# An antibody Fv against an AlpA family regulator

The target is an AlpA family transcriptional regulator from Planctomycetota, possibly a single domain of it.

Target sequence: MAETLSPLMIDASEAARLIGVSKATWARMDSAGKVPAPVRLSAGCIRWRFAELSAWCAVGCPSRVEWEAANEQGGPPR

Starting Fv: VH: QVQLQQSGPELVRPGVSVKISCKGSGHTSTSLAAHWVRQSHVKSLEWIGVILLNIDFTNYNQRFKGKATMTVDKSSSTAYLELARLTSEDSAIYYCSRNNILTGGLLEYWGQGTTLTVSS VL: DIMLTQSPLSLPVSLGDQASISCRSSQGLVDSDGDTYLEWYLQKPGQSPKLLIYKASNRASGVPDRFSGSGSGTDFILKISRVEAEDLGVYYCFQTFDERLTFGGGTKLEIK

Backbone model:
Amino acid sequence: MAETLSPLMIDASEAARLIGVSKATWARMDSAGKVPAPVRLSAGCIRWRFAELSAWCAVGCPSRVEWEAANEQGGPPR
Amino acid sequence: QVQLQQSGPELVRPGVSVKISCKGSGHTSTSLAAHWVRQSHVKSLEWIGVILLNIDFTNYNQRFKGKATMTVDKSSSTAYLELARLTSEDSAIYYCSRNNILTGGLLEYWGQGTTLTVSS
Amino acid sequence: DIMLTQSPLSLPVSLGDQASISCRSSQGLVDSDGDTYLEWYLQKPGQSPKLLIYKASNRASGVPDRFSGSGSGTDFILKISRVEAEDLGVYYCFQTFDERLTFGGGTKLEIK
């Protein structure tokens, strides 16, 4: 079986590419709460979980507030 | 393979509005974004803006704010560009474009273009 | 806005020649991630533009290896090692560094 080559954690550049916007535009979407919150691995090292972005797209790309509210009721893992 | 089919050419009088459509087909998971670009004889290629199909977010080139309005119909994978109060300076070919997630460029798939002619 | 200035505006060549097209940016296009946010497009007569190069030097799928992109900072070059008839058209550079995306003015590659 060919393994999926998608990384588990992606940076802003990869997230922007997947959505189809510039990295600068992705940064503005993040600041505006239009996408899921990133995971901070260390100072200056911010990533998104590929699986989380995929699930978020599958339900219609809700705002960060709506996404987090739905995940709190479902018992979101860490 | 993604294909982008745009609405046909428009010949209009000054002062009216026009709405150009861009429908995606051949559905692969390429992007959630639709870009609009125009090409005139005077200014060549100009990026108009980007609209997301599933996210309430737009980013307009400041030069086109008040002239252009981008909307989407998520159910039909169709993006729209409306141009208001047309003048002869708005005559151009208008393209929609979307990226290919496999390459990293923003404007990989292009519609065929919609020629807008505003009579002088 | 980030201005992209291309030169020359018109480049007459004979088939088989090497061609070089320049794009100069009004500011640097290298981000803190080390990537350069400059793309090259070719528009053949009567067609929509097509992506050739992304991130300054990476060829898009299906682009022949006679096309190469190079440069850093503000100065970028697209080279065609052996021009073929199918390469004729207008070449545009395009920056994706900023929120407001901009094209260069174009360079027309044409037969002498």

The site is largely helical. The heavy chain covers a nonpolar patch including target I19, G20, V21, M29, W56 and C61, while the light chain meets target S13, K23, A24 and R28. Numbering is sequential along each chain. All structures here are predicted, and every binding outcome is inferred from them without any measurement.

## The heavy-chain core and its charged border

The first variant takes heavy-chain T to Q at position 58 and L to W at position 106. Modelled with the target, it is seemingly a far weaker binder than the parent sequence, the best design so far. Heavy-chain T58 only grazes target R28, while heavy-chain L106 rests on target V21. The variant has no reliable pose, so crowding by tryptophan is only a possibility.

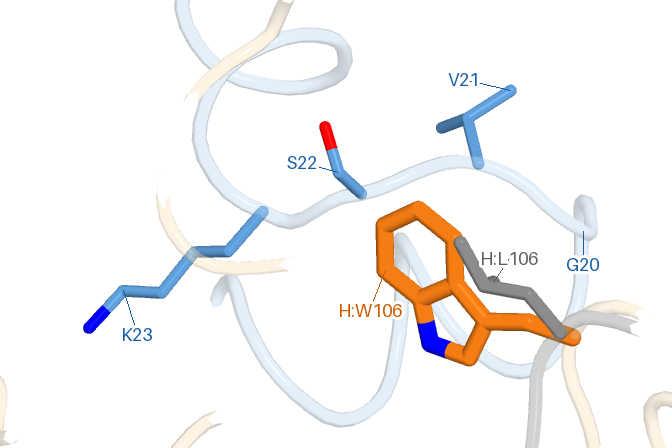
Heavy-chain L to W at position 106, overlaid on the parent pose near target G20, V21, S22 and K23, with the old side chain gray, the new one orange and the target blue. Dashes in these pictures mark polar contacts in a single prediction; the text goes by what most predictions agree on, which may be fewer bonds.

The variant with heavy-chain N to P at position 54 and light-chain E to D at position 99 should, by prediction, bind less avidly than the parent sequence. Both positions keep their contacts, but heavy-chain I55 leaves target M29 and W56, and heavy-chain D56 loses its backbone hydrogen bond to target K34. Proline may distort CDR-H2, though its effect is not isolated.

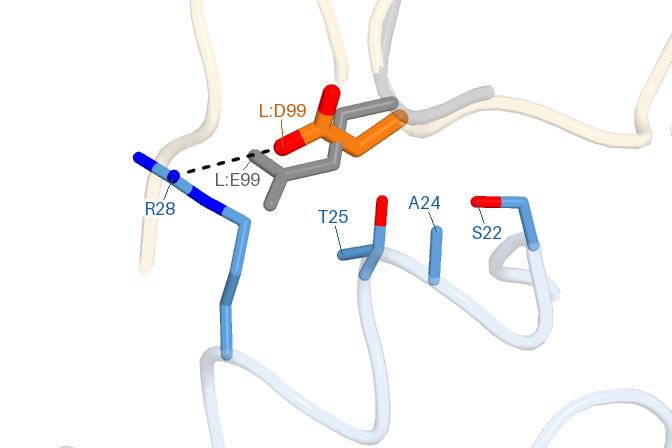
Light-chain E to D at position 99, beside target A24, T25 and R28.

Think of heavy-chain N to M at position 54 with N to Q at position 59 as neutral for predicted binding. Methionine keeps target C61 and adds G60, while glutamine retains the hydrogen bond to target T25 but loses the one to R28. Gain and loss may cancel, and the parent sequence stays.

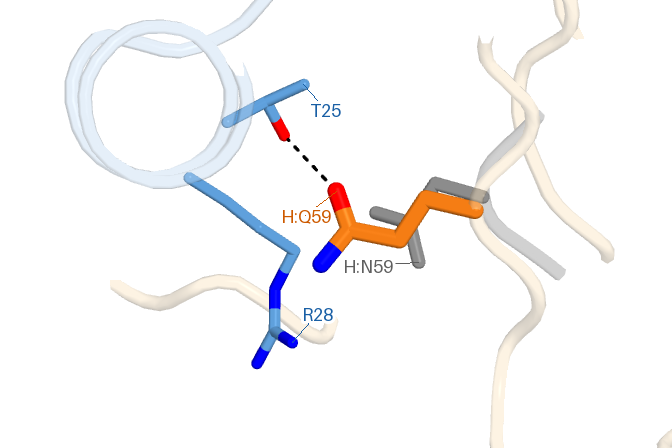
Heavy-chain N to Q at position 59, beside target T25 and R28.

Heavy-chain I to V at position 101 with light-chain D to G at position 31 is expected to weaken binding. Valine preserves the backbone hydrogen bond to target R17 and the packing against target L18. Glycine gives up a salt bridge to target K23, the likelier cost.

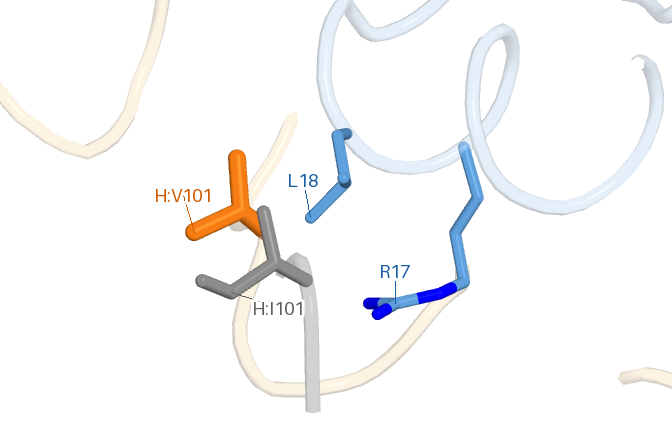
Heavy-chain I to V at position 101, beside target R17 and L18.

## Packing around target I19 and M29

Heavy-chain F to L at position 57 with light-chain T to L at position 96 is set against the parent sequence, and its computed binding is far inferior. Heavy-chain F57 spans target T25, R28 and M29, whereas light-chain T96 only brushes target S22. Losing the broad ring is a plausible cause, but there is no dependable pose to check.

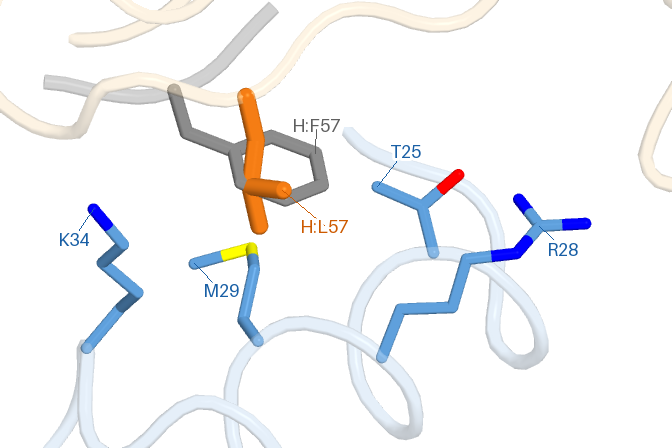
Heavy-chain F to L at position 57, with target T25, R28, M29 and K34.

With heavy-chain L to F at position 52 and I to V at position 55, the modelled Fv seems a much weaker binder. In the parent, the leucine contacts target I19 and M29, and the isoleucine target M29, W56 and C61. Enlarging one while shortening the other may spoil their shared fit, although the variant cannot be placed with confidence.

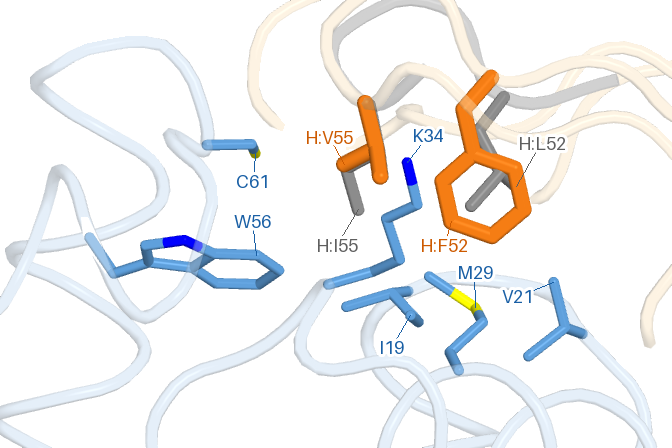
Heavy-chain L to F at position 52 and I to V at position 55, among target I19, M29, W56 and C61.

The variant with heavy-chain L to V at position 32 and L to Y at position 106 is predicted to bind far less avidly than the parent sequence. The leucines lie against target I19 and V21 respectively, and no trustworthy pose remains. This second aromatic at heavy-chain position 106 suggests limited room, though neither ring is tested alone.

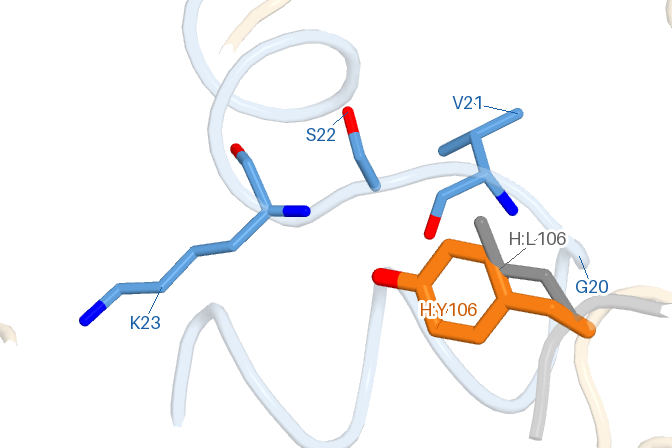
Heavy-chain L to Y at position 106, overlaid on the parent pose near target G20, V21, S22 and K23.

Think of heavy-chain L to I at position 32 with light-chain E to D at position 99 as a predicted downgrade. Isoleucine still touches target I19, and aspartate keeps the salt bridge to target R28 but no longer packs against it. Heavy-chain N99 and I101 also lose their hydrogen bonds to target R17. Both variants with this shorter acid fall behind, hinting that glutamate's reach matters.

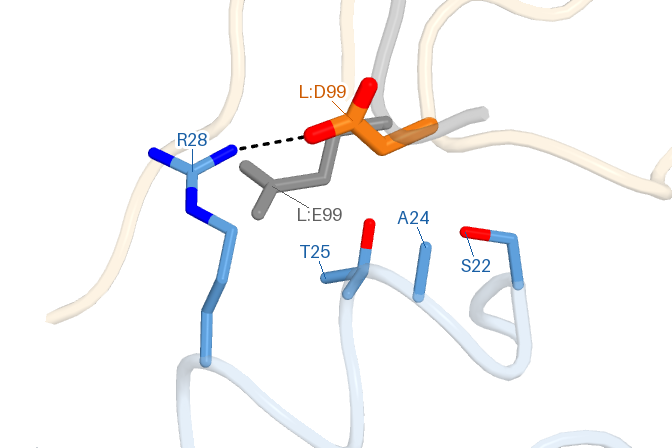
Light-chain E to D at position 99, with target S22, A24, T25 and R28.

## Target C61 and R17

Heavy-chain N to L at position 54 with T to S at position 103 is expected to improve binding. Leucine keeps the contact with target C61 and may suit that nonpolar surface better than an amide. Where threonine scarcely reaches target R17, serine makes a backbone hydrogen bond. Heavy-chain I55 gains target I19, while heavy-chain N99 loses its bond to target R17. Both substitutions enter the parent sequence.

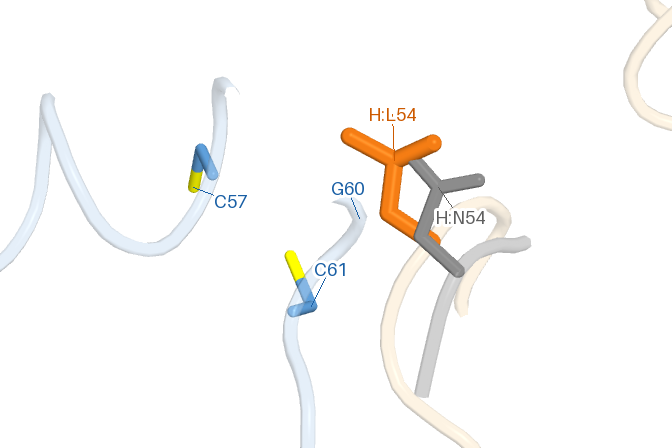
Heavy-chain N to L at position 54, beside target C57, G60 and C61.

## The light-chain loops around target S22 and K23

Set against this new parent, heavy-chain S to A at position 103 with light-chain D to Q at position 33 gives indistinguishable computed binding, and is not kept. Alanine retains the backbone bond to target R17, so that bond needs no hydroxyl. Glutamine drops a salt bridge to target K23, suggesting that light-chain D33 matters less than D31.

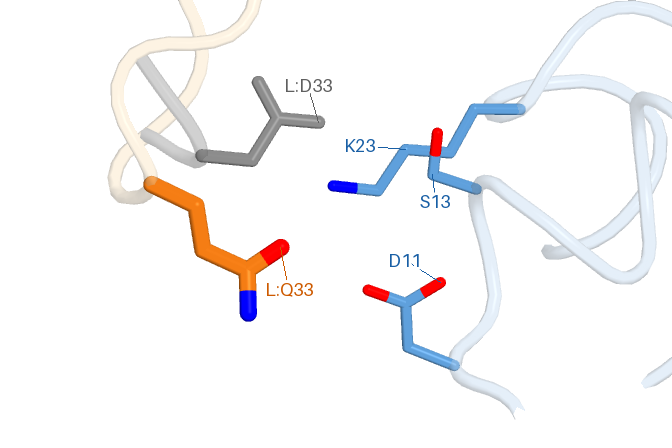
Light-chain D to Q at position 33, near target D11, S13 and K23.

The variant with light-chain D to K at position 98 and L to P at position 101 is seemingly a weaker binder when modelled. Lysine loses the backbone hydrogen bond to target S22, and proline loses a faint touch there. Heavy-chain L52 and I55 also leave target I19, and heavy-chain S103 releases target R17, so the change in CDR-L3 may shift the whole Fv.

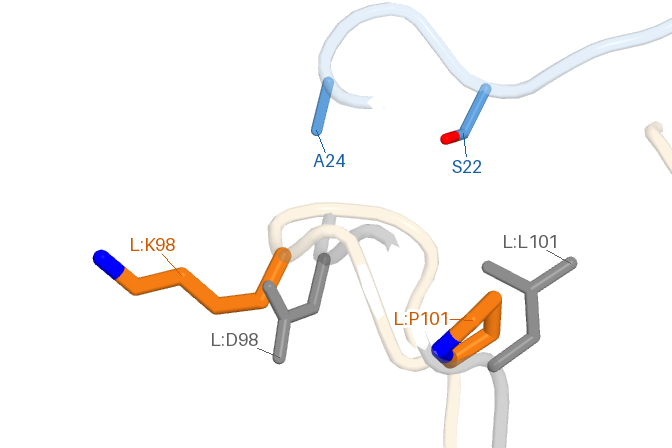
Light-chain D to K at position 98 and L to P at position 101, near target S22 and A24.

Light-chain D to R at position 31 with L to Q at position 101 should, as modelled, bind far less avidly than the parent sequence. The leucine hardly meets target S22, but the aspartate pairs with target K23. Repulsion between arginine and that lysine is a reasonable inference, with no reliable pose to confirm it.

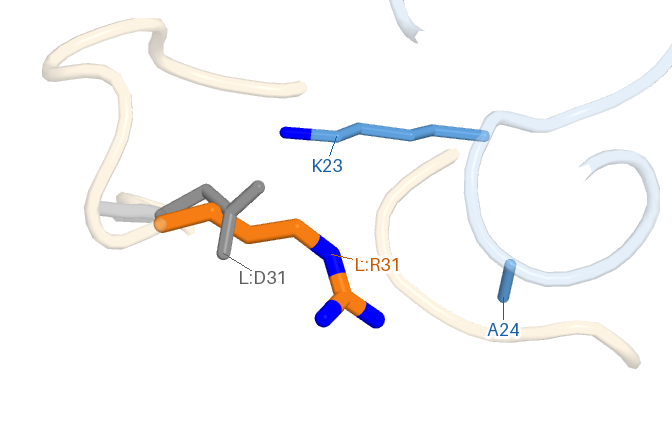
Light-chain D to R at position 31, beside target K23 and A24.

Think of light-chain S to D at position 32 with Y to L at position 37 as neutral in the prediction. Aspartate turns a glancing contact with target K23 into a salt bridge, but leucine cannot make tyrosine's hydrogen bond to target S13. Light-chain D33 also ends up near the like-charged target D11. These effects may offset each other, and the parent sequence is unchanged.

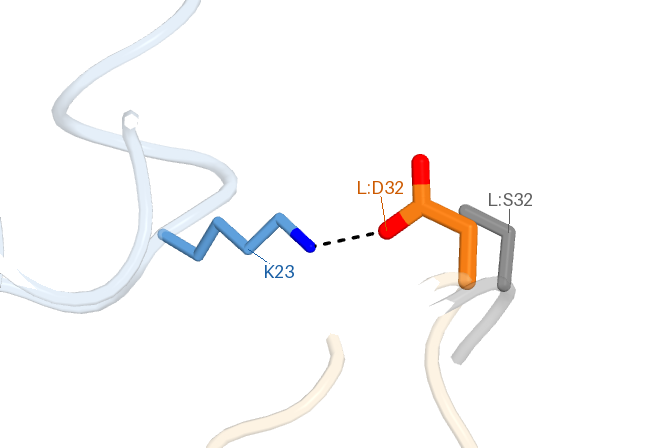
Light-chain S to D at position 32, beside target K23.

## The heavy-chain loops over the nonpolar patch

Heavy-chain I to M at position 55 with L to M at position 106 is expected to improve binding. The first methionine keeps target M29, W56 and C61 and trades I19 for K34. The second keeps target V21 and trades G20 for S22. Heavy-chain F57 now also lies against target K34, while heavy-chain D56 loses its salt bridge and backbone bond to it. Flexible, unbranched chains may fit well enough to outweigh that loss. Both substitutions are carried forward.

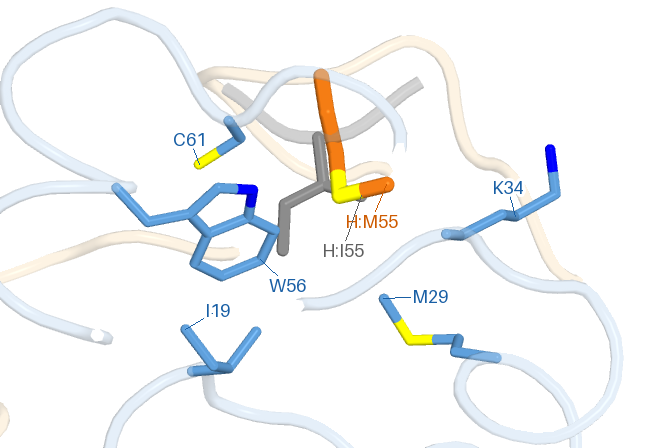
Heavy-chain I to M at position 55, among target I19, M29, K34, W56 and C61.

Heavy-chain L to Q at position 54 with light-chain D to Y at position 31 is set against the updated parent, and its predicted binding is inferior. Leucine here touches target C57 and C61, while glutamine keeps only C61. Tyrosine still leans on target K23 but forms no salt bridge. Either loss could contribute.

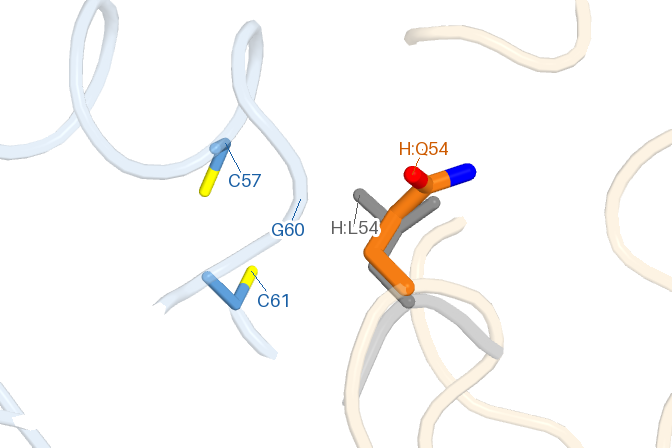
Heavy-chain L to Q at position 54, beside target C57, G60 and C61.

With heavy-chain A to P at position 33 and S to D at position 103, the modelled variant seems a far weaker binder. In the parent, alanine sits against target G20 and serine makes a backbone bond to target R17. Proline may disturb that close approach, or the acid may unsettle CDR-H3, but the pose is too uncertain to say.

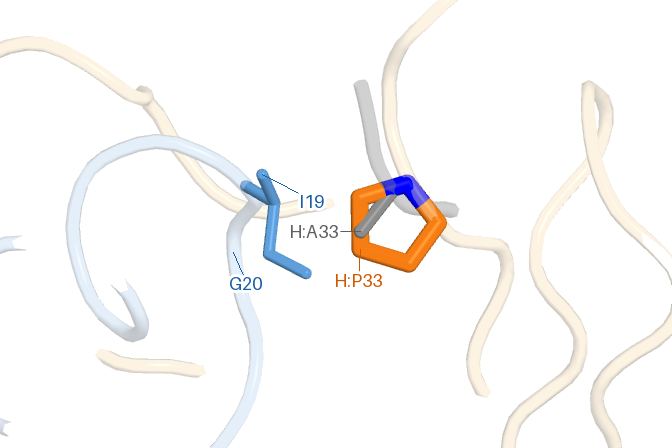
Heavy-chain A to P at position 33, beside target I19 and G20.

## The edge at target S13

The variant with light-chain D to N at position 35 and F to Y at position 97 should, by prediction, bind more avidly than the parent sequence. Asparagine hydrogen-bonds to target S13, which aspartate only skims, while either aromatic ring just grazes target A24. Light-chain D31 loses packing against target K23 but keeps its salt bridge. The new hydrogen bond is the likelier benefit, though it is not isolated. Both substitutions are kept.

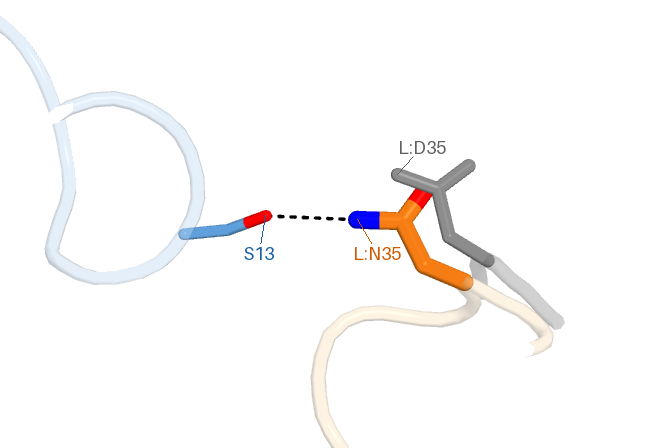
Light-chain D to N at position 35, beside target S13.

## The whole interface

This last variant is the best overall, with far better predicted binding than the start. It carries heavy-chain L54, M55, S103 and M106, and light-chain N35 and Y97.

Final Fv: VH: QVQLQQSGPELVRPGVSVKISCKGSGHTSTSLAAHWVRQSHVKSLEWIGVILLLMDFTNYNQRFKGKATMTVDKSSSTAYLELARLTSEDSAIYYCSRNNILSGGMLEYWGQGTTLTVSS VL: DIMLTQSPLSLPVSLGDQASISCRSSQGLVDSDGNTYLEWYLQKPGQSPKLLIYKASNRASGVPDRFSGSGSGTDFILKISRVEAEDLGVYYCFQTYDERLTFGGGTKLEIK

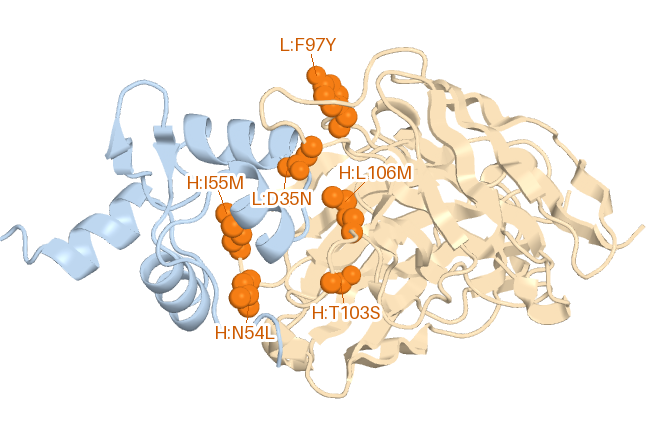
The final complex, with the target pale blue, the Fv pale orange and side chains that differ from the start as orange spheres.

Because substitutions come in pairs, preferences at single positions remain inferences. On the heavy chain, the predictions favor a nonpolar core: small A33 against target G20, aliphatic L52 and L54 against target I19 and C61, flexible M55 and M106 over target W56 and V21, and aromatic F57 across target T25, M29 and K34. Heavy-chain position 103 appears to accept serine or alanine, holding target R17 through a backbone bond.

On the light chain, they favor polar partners: acidic D31 for target K23, the longer acid E99 for target R28, D98 with its backbone bond to target S22, and hydrogen-bonding N35 and Y37 for target S13. They argue against removing or reversing the charge at light-chain position 31, against aromatic rings at heavy-chain positions 52 and 106, and against proline at the loop positions tried.